# A helical minibinder against a DUF2141 protein

Target, a DUF2141 domain-containing protein from Sphingomonadaceae: MRRLLPALIALPLLSAAAPESGVLTIDVGNVRVGKGVVHVDVCPEAKFLKEDCPWSGNARARVGETRVTVGNLPAGRYAVQAFLDENGNGKVDRGFLGIPKEGVGFSNDAKIRLGPPKFADAEFAFDGTGRTIRLNLRYFTGPSGPPAR

Starting binder, 94 residues: MPSVEELEEVVEKRIEENPPELADAVRKKREEYVKDENPSLEEVLEIGKELGVEQMEEIVEKFKEENPENFEENADFLLSVLINAYFAKEELAQ

Co-folded model of the target and the binder:
Amino acid sequence: MRRLLPALIALPLLSAAAPESGVLTIDVGNVRVGKGVVHVDVCPEAKFLKEDCPWSGNARARVGETRVTVGNLPAGRYAVQAFLDENGNGKVDRGFLGIPKEGVGFSNDAKIRLGPPKFADAEFAFDGTGRTIRLNLRYFTGPSGPPAR
Amino acid sequence: MPSVEELEEVVEKRIEENPPELADAVRKKREEYVKDENPSLEEVLEIGKELGVEQMEEIVEKFKEENPENFEENADFLLSVLINAYFAKEELAQ
């Protein structure tokens, strides 16, 4: 008679720990011009729409779609906010009555009607391993997207 | 009555101080007037008149200058601009 019961108990203890952090890839669409950088912030609820969001990334702007990666992102719930920083100053430039002069967008393509969306509209889960999401920029001044073909 | 420049200064300050709170206030105010996500330009202009934003013509002209090809497609955002101007006018009146 074999005593294999101890081996079954060991299986739960050998489960791989969840990854500490991973890479979020953001495909940012509707980039109107290949000038400057596409900037993304990956924000937990407490930091959403604030300047001190703890995870961010940049990529050189490419017309149409620009891929940005953000590493060392732990498991959690986040919203992504993105903008096209055409002049490279690290900010969303604003003009008349605070209207954004550059493209802005949010995860889930959360609607930008009366200002920024709620966190709940832009949030998604990240499991700490790797995920790709997509969002599109919206423009309130100048062309609304890249030139037609 | 305040100039568009005075309204702009108040709006910019409010945006810098607490963007989430301002966005929520604008959203709630918008709900008093529109039921759908994409009001027409005509609807937005009528709401601006109902809000009593005396500077509306100048604001609309400037918004159109900034977005001449997509002005009508951004009418929903123009409503946000007019509501912010309304809030700024109300703040200056206090």
């Amino acid at each position: 008679m074999r005593r294999l019961l101890p081996a079954l108990i060991a299986l739960p203890l050998l489960s791989a720990a969840a990854p500490e952090s991973g890479v979020l890839t953001i495909d940012v669409g509707n980039v109107r011009v290949g000038k400057g950088v596409v900037h993304v912030d990956v924000c937990p609820e407490a930091k959403f729409l604030k300047e001190d969001c703890p995870w961010s990334g940049n990529a050189r702007a490419r017309v149409g779609e620009t891929r940005v990666t953000v590493g060392n992102l732990p498991a959690g719930r986040y919203a992504v906010q993105a903008f096209l920083d055409e002049n490279g100053n690290g900010k969303v430039d604003r003009g008349f009555l605070g209207i954004p002069k550059e493209g802005v967008g949010f995860s889930n393509d959360a609607k930008i009607r009366l200002g920024p969306p709620k966190f709940a509209d832009a949030e998604f889960a990240f499991d700490g391993t790797g995920r790709t999401i997509r969002l599109n920029l919206r423009y309130f001044t100048g062309p609304s997207g890249p030139p037609a073909r | 009555m305040p100039s568009v420049e005075e309204l702009e200064e108040v709006v910019e300050k409010r945006i810098e101080e607490n963007p989430p709170e301002l966005a929520d206030a604008v959203r709630k105010k918008r709900e008093e007037y529109v039921k759908d996500e994409n009001p027409s330009l005509e609807e937005v202009l009528e709401i601006g008149k109902e809000l009593g934003v005396e500077q509306m013509e100048e604001i609309v002209e400037k918004f159109k200058e900034e977005n001449p090809e997509n002005f009508e497609e951004n009418a929903d955002f123009l409503l946000s601009v007019l509501i912010n101007a309304y809030f700024a006018k109300e703040e200056l009146a206090q």

The site lay mostly on the target's loops and adjoining strands. It included a hydrophobic stretch (Phe96, Leu97, Ile99), a basic segment from Lys111 to Lys118 containing Leu114, and a run from Arg138 to Ser144. Binder helices 1, 4 and 5 met the hydrophobic stretch, helices 2 and 5 the basic segment, and helices 4 and 5 the last run.

All structures were modelled, and each effect came from comparing computed interfaces, with nothing measured. Every step began from the best design so far.

## Glu37Ala + Asp76Thr + Ser80Tyr

Once Glu37Ala + Asp76Thr + Ser80Tyr was introduced, the predicted interaction weakened. Binder Glu37 and Asp76 had formed salt bridges with target Arg113 and Arg138, while Ser80 had hydrogen-bonded to the backbone of target Arg113 and Leu114. The variant could not be placed reliably and was dropped. Removing two acids from a basic surface was a plausible cause, as was tyrosine's bulk.

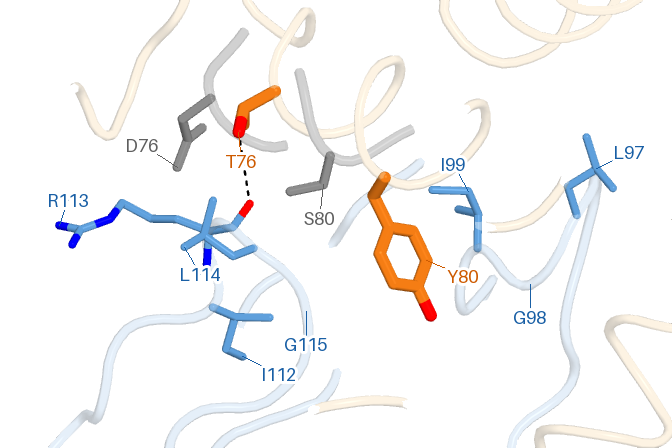
Ser80Tyr and Asp76Thr near target Arg113 and Leu114, with old side chains gray, new ones orange and target residues blue. Here and below, any dashes link polar atoms that lie close in one sampled model; the text follows the consensus of the predictions, so the two can differ.

## Glu8Leu + Glu37Val

Glu8Leu + Glu37Val was, by the prediction, a loss for binding. Binder Glu8 had rested against target Phe96 and Leu97 and hydrogen-bonded to the Leu97 backbone. Leucine's side chain could not make that bond, nor could valine pair with target Arg113. No dependable arrangement emerged to confirm either explanation, and the starting design stayed.

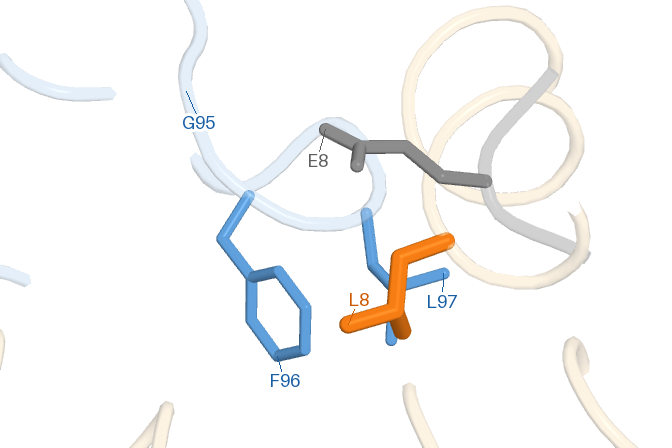
Glu8Leu beside target Gly95, Phe96 and Leu97, with the variant laid onto the earlier pose.

## Glu8Leu + Arg27Leu + Arg30Leu

With Glu8Leu + Arg27Leu + Arg30Leu, the binder was expected to bind worse. Binder Arg27 and Arg30 had sat near the like charges of target Lys118 and Arg113, but both had also packed against target Leu114, and Arg27 had bonded to the target's Pro116 backbone. Any relief of repulsion apparently failed to offset the losses here or at position 8. The variant's position was uncertain, and it was discarded.

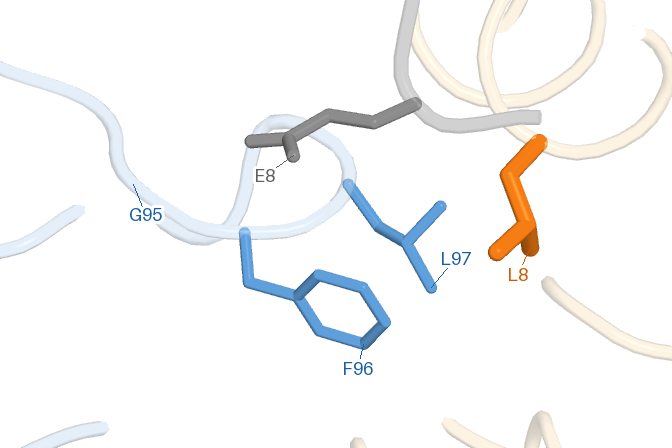
Glu8Leu next to target Gly95, Phe96 and Leu97.

## Glu12Lys + Glu66Leu + Val81Leu

After Glu12Lys + Glu66Leu + Val81Leu, the modelled interaction strengthened. Binder position 12, previously without a lasting contact, now hydrogen-bonded to the backbone of target Gly95 and lay against Gly98. Leu66 kept glutamate's contacts with target Thr141 and Gly142 and added Phe96, a fitting partner for a nonpolar side chain. Leu81 retained target Ile99 but gave up Leu97. All three were carried forward, their individual shares unknown.

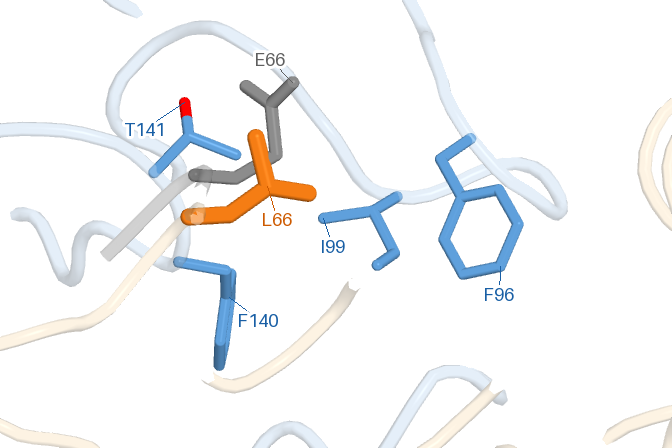
Glu66Leu among target Phe96, Ile99, Phe140 and Thr141.

## Asn74Gln + Phe77Gly + Ala85Val

Asn74Gln + Phe77Gly + Ala85Val counted as a predicted gain for binding. Binder Gln74 kept asparagine's contacts with target Arg138 and Phe140 and also bonded to the Tyr139 backbone, while Val85 newly reached target Leu97. Gly77 surrendered the ring that had lain against target Ile99 and Phe140. Binder Leu66 left target Thr141, and binder Phe63 met target Leu114, suggesting some resettling around the vacated space. The set was kept.

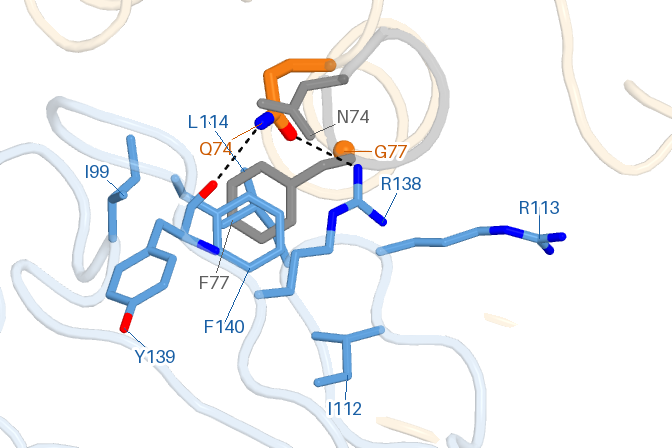
Asn74Gln and Phe77Gly near target Ile99, Arg138, Tyr139 and Phe140.

## Glu8Asn + Ser80Asp

With Glu8Asn + Ser80Asp made, the binder was predicted to bind better. Binder Asn8 let go of target Phe96 but preserved the hydrogen bond to the Leu97 backbone. Asp80 exchanged serine's bond to the backbone of target Arg113 for a salt bridge with its side chain, a likely source of the gain. Binder Leu81 also took over target Leu114 from binder Phe63. Both substitutions were retained.

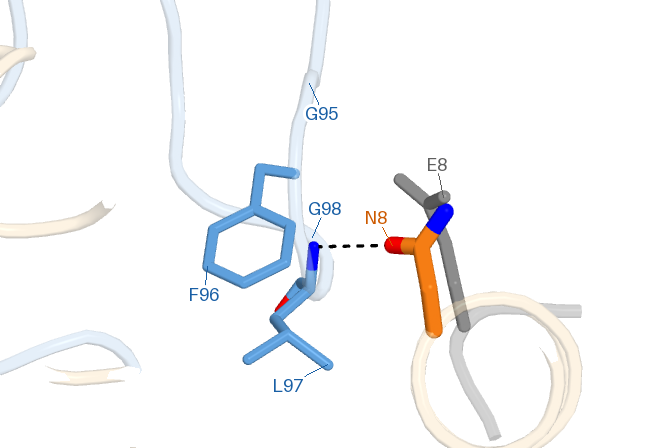
Glu8Asn beside target Phe96, Leu97 and Gly98.

## Val11Ile + Gly77Asp

Once Val11Ile + Gly77Asp was in place, the computed interaction weakened. Binder Ile11 met target Leu97 just as valine had. Asp77 filled glycine's gap against target Leu114 and Phe140 and paired with Arg138, but binder Asp76 lost its own bridge to that arginine, and Gln74 lost target Tyr139 and Phe140. The new acid seemed to compete with its neighbours, and the pair was rejected.

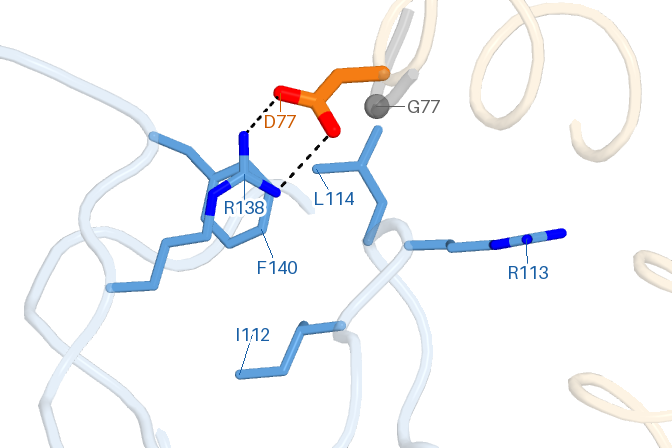
Gly77Asp near target Leu114, Arg138 and Phe140.

## Asn8Met + Asp80Ser + Val85Thr

In the prediction, Asn8Met + Asp80Ser + Val85Thr was a large loss for binding. The substitutions removed the binder's amide bonded to the target Leu97 backbone and its acid paired with target Arg113, and put a hydroxyl where valine had met Leu97. No trustworthy complex resulted, and none was kept. Serine had served at position 80 earlier, so that reversal was unlikely to be the whole explanation.

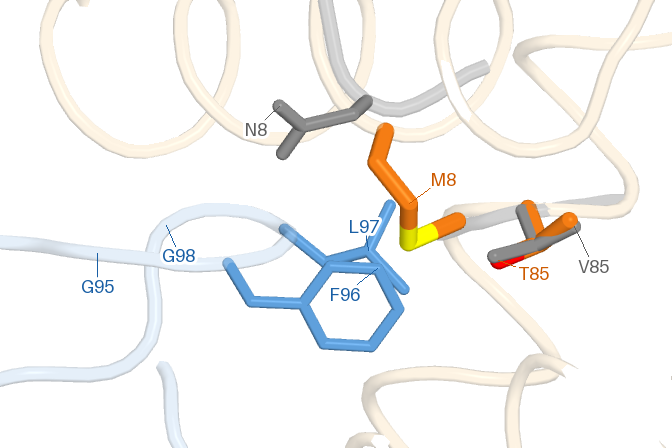
Asn8Met and Val85Thr near target Phe96 and Leu97, with the variant laid onto the earlier pose.

## Asn8Trp + Glu37Gln + Val85Trp

Given Asn8Trp + Glu37Gln + Val85Trp, the binder was expected to bind far worse. Binder Asn8 and Val85 had both touched target Leu97, and two indole rings may have crowded it. Gln37 also neutralized an acid that by now lay against target Lys111. With no reliable placement, these explanations remained conjecture, and the variant was set aside.

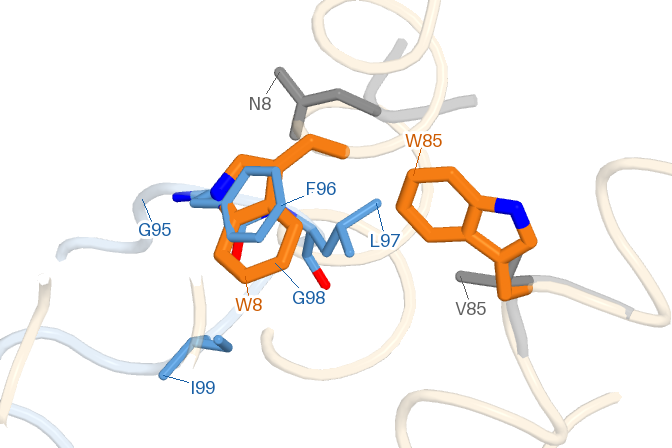
Asn8Trp and Val85Trp around target Phe96, Leu97 and Ile99, with the variant laid onto the earlier pose.

## Asp24Asn + Ile59Met + Asp80Tyr

On introduction of Asp24Asn + Ile59Met + Asp80Tyr, the predicted interaction weakened. Binder Tyr80 lay against target Leu114 and Gly115 in place of the Arg113 salt bridge. Met59 held target Phe96 but lost Leu97, and Asn24 gave up a faint touch on target Lys118. Binder residues 37 and 38 now hydrogen-bonded to target Arg113, apparently without compensating. The set was dropped.

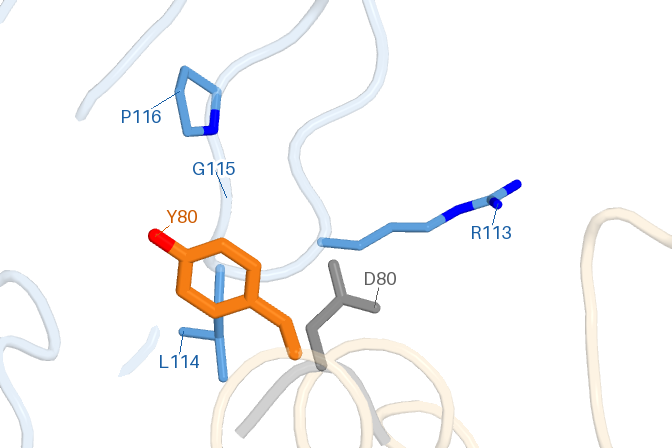
Asp80Tyr beside target Arg113, Leu114 and Gly115.

## Lys12Phe + Ala23Thr

Lys12Phe + Ala23Thr amounted to a modelled loss for binding. Binder Phe12 packed against target Arg94, Gly95 and Gly98, which lysine by then only grazed. Thr23, however, loosened alanine's contact with target Pro116. A branched side chain may have suited that spot poorly, though the two effects could not be separated. Neither was kept.

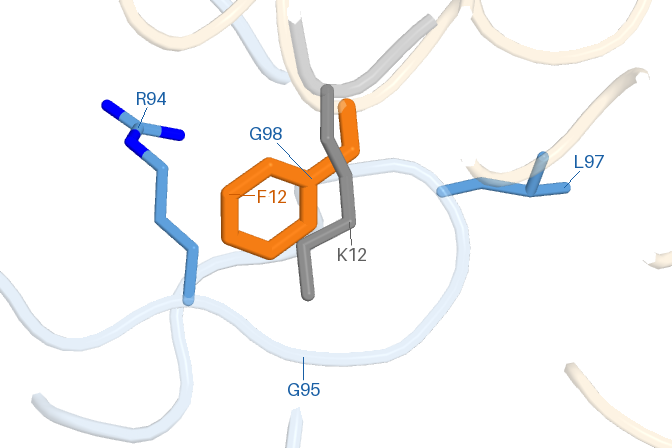
Lys12Phe near target Arg94, Gly95 and Gly98.

## Pro20Ala + Arg30Lys + Leu66Tyr

With Pro20Ala + Arg30Lys + Leu66Tyr, binding was predicted to be far worse. Binder Tyr66 gained contacts with target Phe96 and Ile99 but lost the backbone-to-backbone hydrogen bond with Gly142. Lys30 kept the like charge near target Arg113 without arginine's packing, and Ala20 only brushed target Leu49. Binder Gln74 also lost target Tyr139 and Phe140, and Asp76 lost target Arg138, so the ring may have disturbed this whole edge. The variant was rejected.

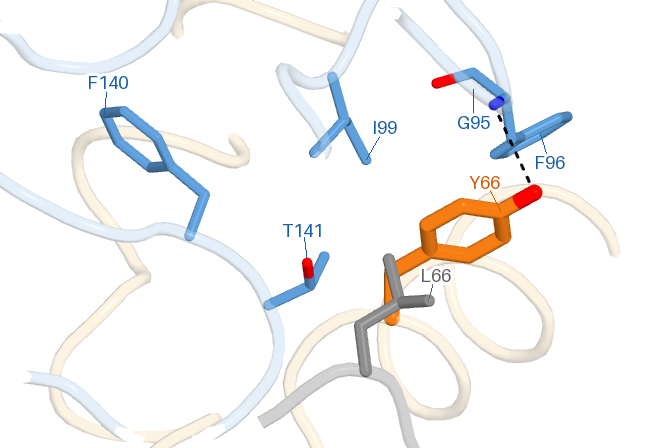
Leu66Tyr among target Phe96, Ile99 and Thr141.

## Ile59Phe + Asp76Glu + Leu81Ile

Once Ile59Phe + Asp76Glu + Leu81Ile was introduced, the computed interaction weakened sharply. Binder Phe59 and Ile81 kept their predecessors' hydrophobic partners. The clearest change was at binder position 76, where aspartate had bridged target Lys111 and Arg138, whereas the longer glutamate paired only with Arg113. Reach therefore seemed to matter as well as charge, although altered packing could have contributed. All three were discarded.

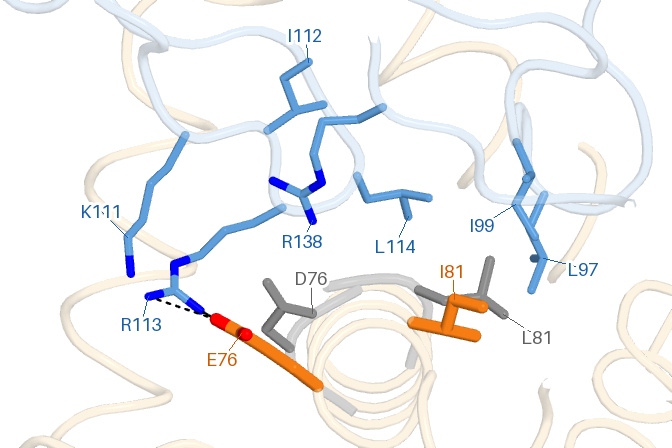
Leu81Ile and Asp76Glu near target Ile99, Lys111, Arg113 and Arg138.

## Arg30Val + Asp80Thr + Val85Ala

Arg30Val + Asp80Thr + Val85Ala registered as a predicted loss for binding. Binder Val30 shed the like charge beside target Arg113 and moved onto Leu114, but Thr80 forfeited the Arg113 salt bridge and Ala85 scarcely reached target Leu97. New contacts from binder Leu81 to target Phe96, and from binder Asn84 to the target Leu97 backbone, apparently fell short. The set was not kept.

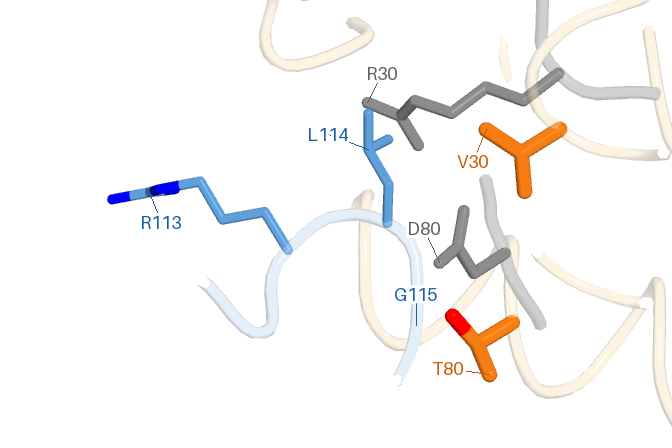
Asp80Thr and Arg30Val near target Arg113, Leu114 and Gly115.

## Leu7Tyr + Glu37Arg

With Leu7Tyr + Glu37Arg made, the binder was expected to bind far worse. Binder Leu7 had grazed target Leu97 and Glu37 had lain against target Lys111, while neither replacement held a lasting contact. Charge reversal beside a basic surface was a plausible cause, but so little lost contact did not explain the size of the drop. Both were rejected.

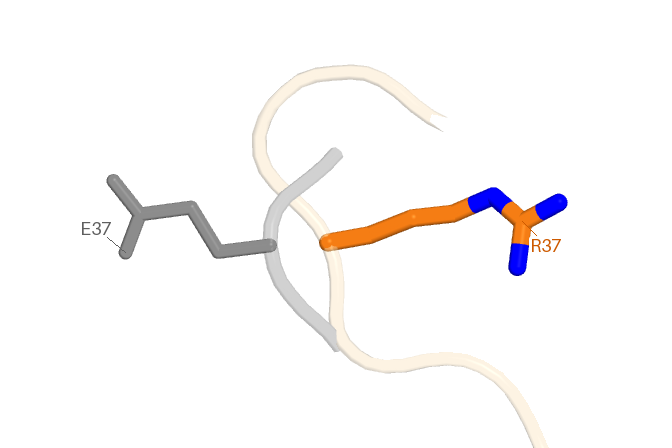
Glu37Arg, with the old binder laid onto the new pose and no target residue close enough to be drawn.

## Pro20Lys + Gln55Glu + Lys89Gln

After Pro20Lys + Gln55Glu + Lys89Gln, the predicted interaction strengthened. Binder Lys20 touched target Leu49 less than proline had, and positions 55 and 89 had no lasting target contact before or after. Binder Asn67 gained a hydrogen bond to target Ser144, while Gln74 lost its bond to target Tyr139. These contacts did not explain the gain, but the set was carried forward.

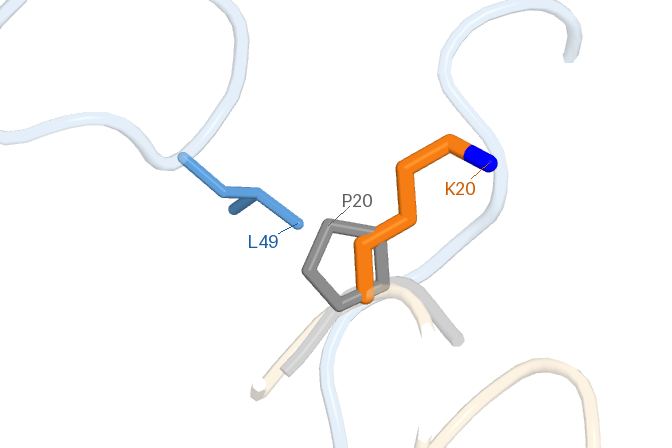
Pro20Lys beside target Leu49.

## Leu66Ile + Glu73Asp

Leu66Ile + Glu73Asp was a loss for binding in the prediction. Binder Ile66 traded target Ile99 for Phe96 and lost the backbone bond to Gly142, while binder Asn67 lost target Ser144. The shorter Asp73 no longer grazed target Arg138. Branching close to the backbone may have shifted the end of helix 4, and the pair was dropped.

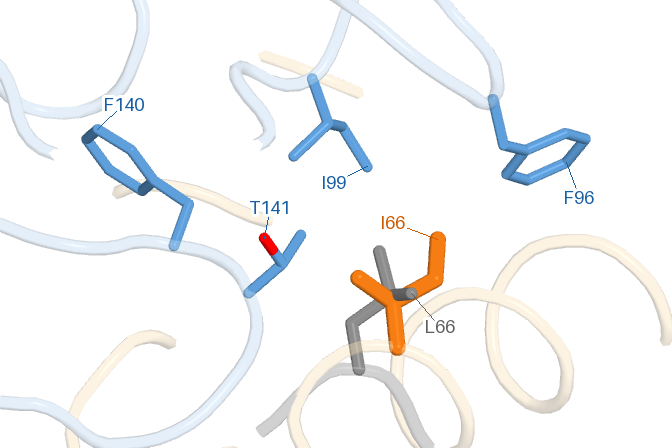
Leu66Ile among target Phe96, Ile99 and Thr141.

## The resulting design

The best design overall was the one completed by Pro20Lys + Gln55Glu + Lys89Gln. Its interface was confidently modelled, and it was predicted to bind far better than the start.

Final sequence: MPSVEELNEVVKKRIEENPKELADAVRKKREEYVKDENPSLEEVLEIGKELGVEEMEEIVEKFKELNPENFEEQADGLLDLLINVYFAQEELAQ

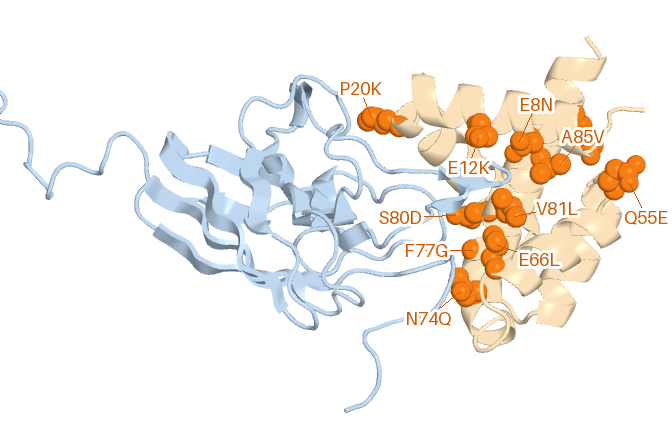
The final complex, with the target pale blue, the binder pale orange and side chains that differ from the start as orange spheres.

## What the target wanted from a binder

Because substitutions came in groups, these preferences were inferences. Around target Phe96, Leu97 and Ile99, the predictions favored nonpolar packing from binder Val4, Val11, Ile59, Phe63, Leu81 and Val85. At binder position 8 they favored a polar side chain able to bond to the target Leu97 backbone, as every variant with leucine, methionine or tryptophan there lacked a reliable placement.

Against target Lys111, Arg113 and Arg138, they favored well-placed acids at binder Glu37, Asp76 and Asp80. Every set that replaced one of these fared worse, even with glutamate at 76, as did the set adding an acid at 77, where glycine was retained. At binder position 66 they favored leucine, which combined nonpolar packing with the backbone bond to target Gly142 that the tyrosine and isoleucine variants lost.

The predictions thus argued against stripping those acids, branching or enlarging position 66, and crowding target Leu97 with large rings.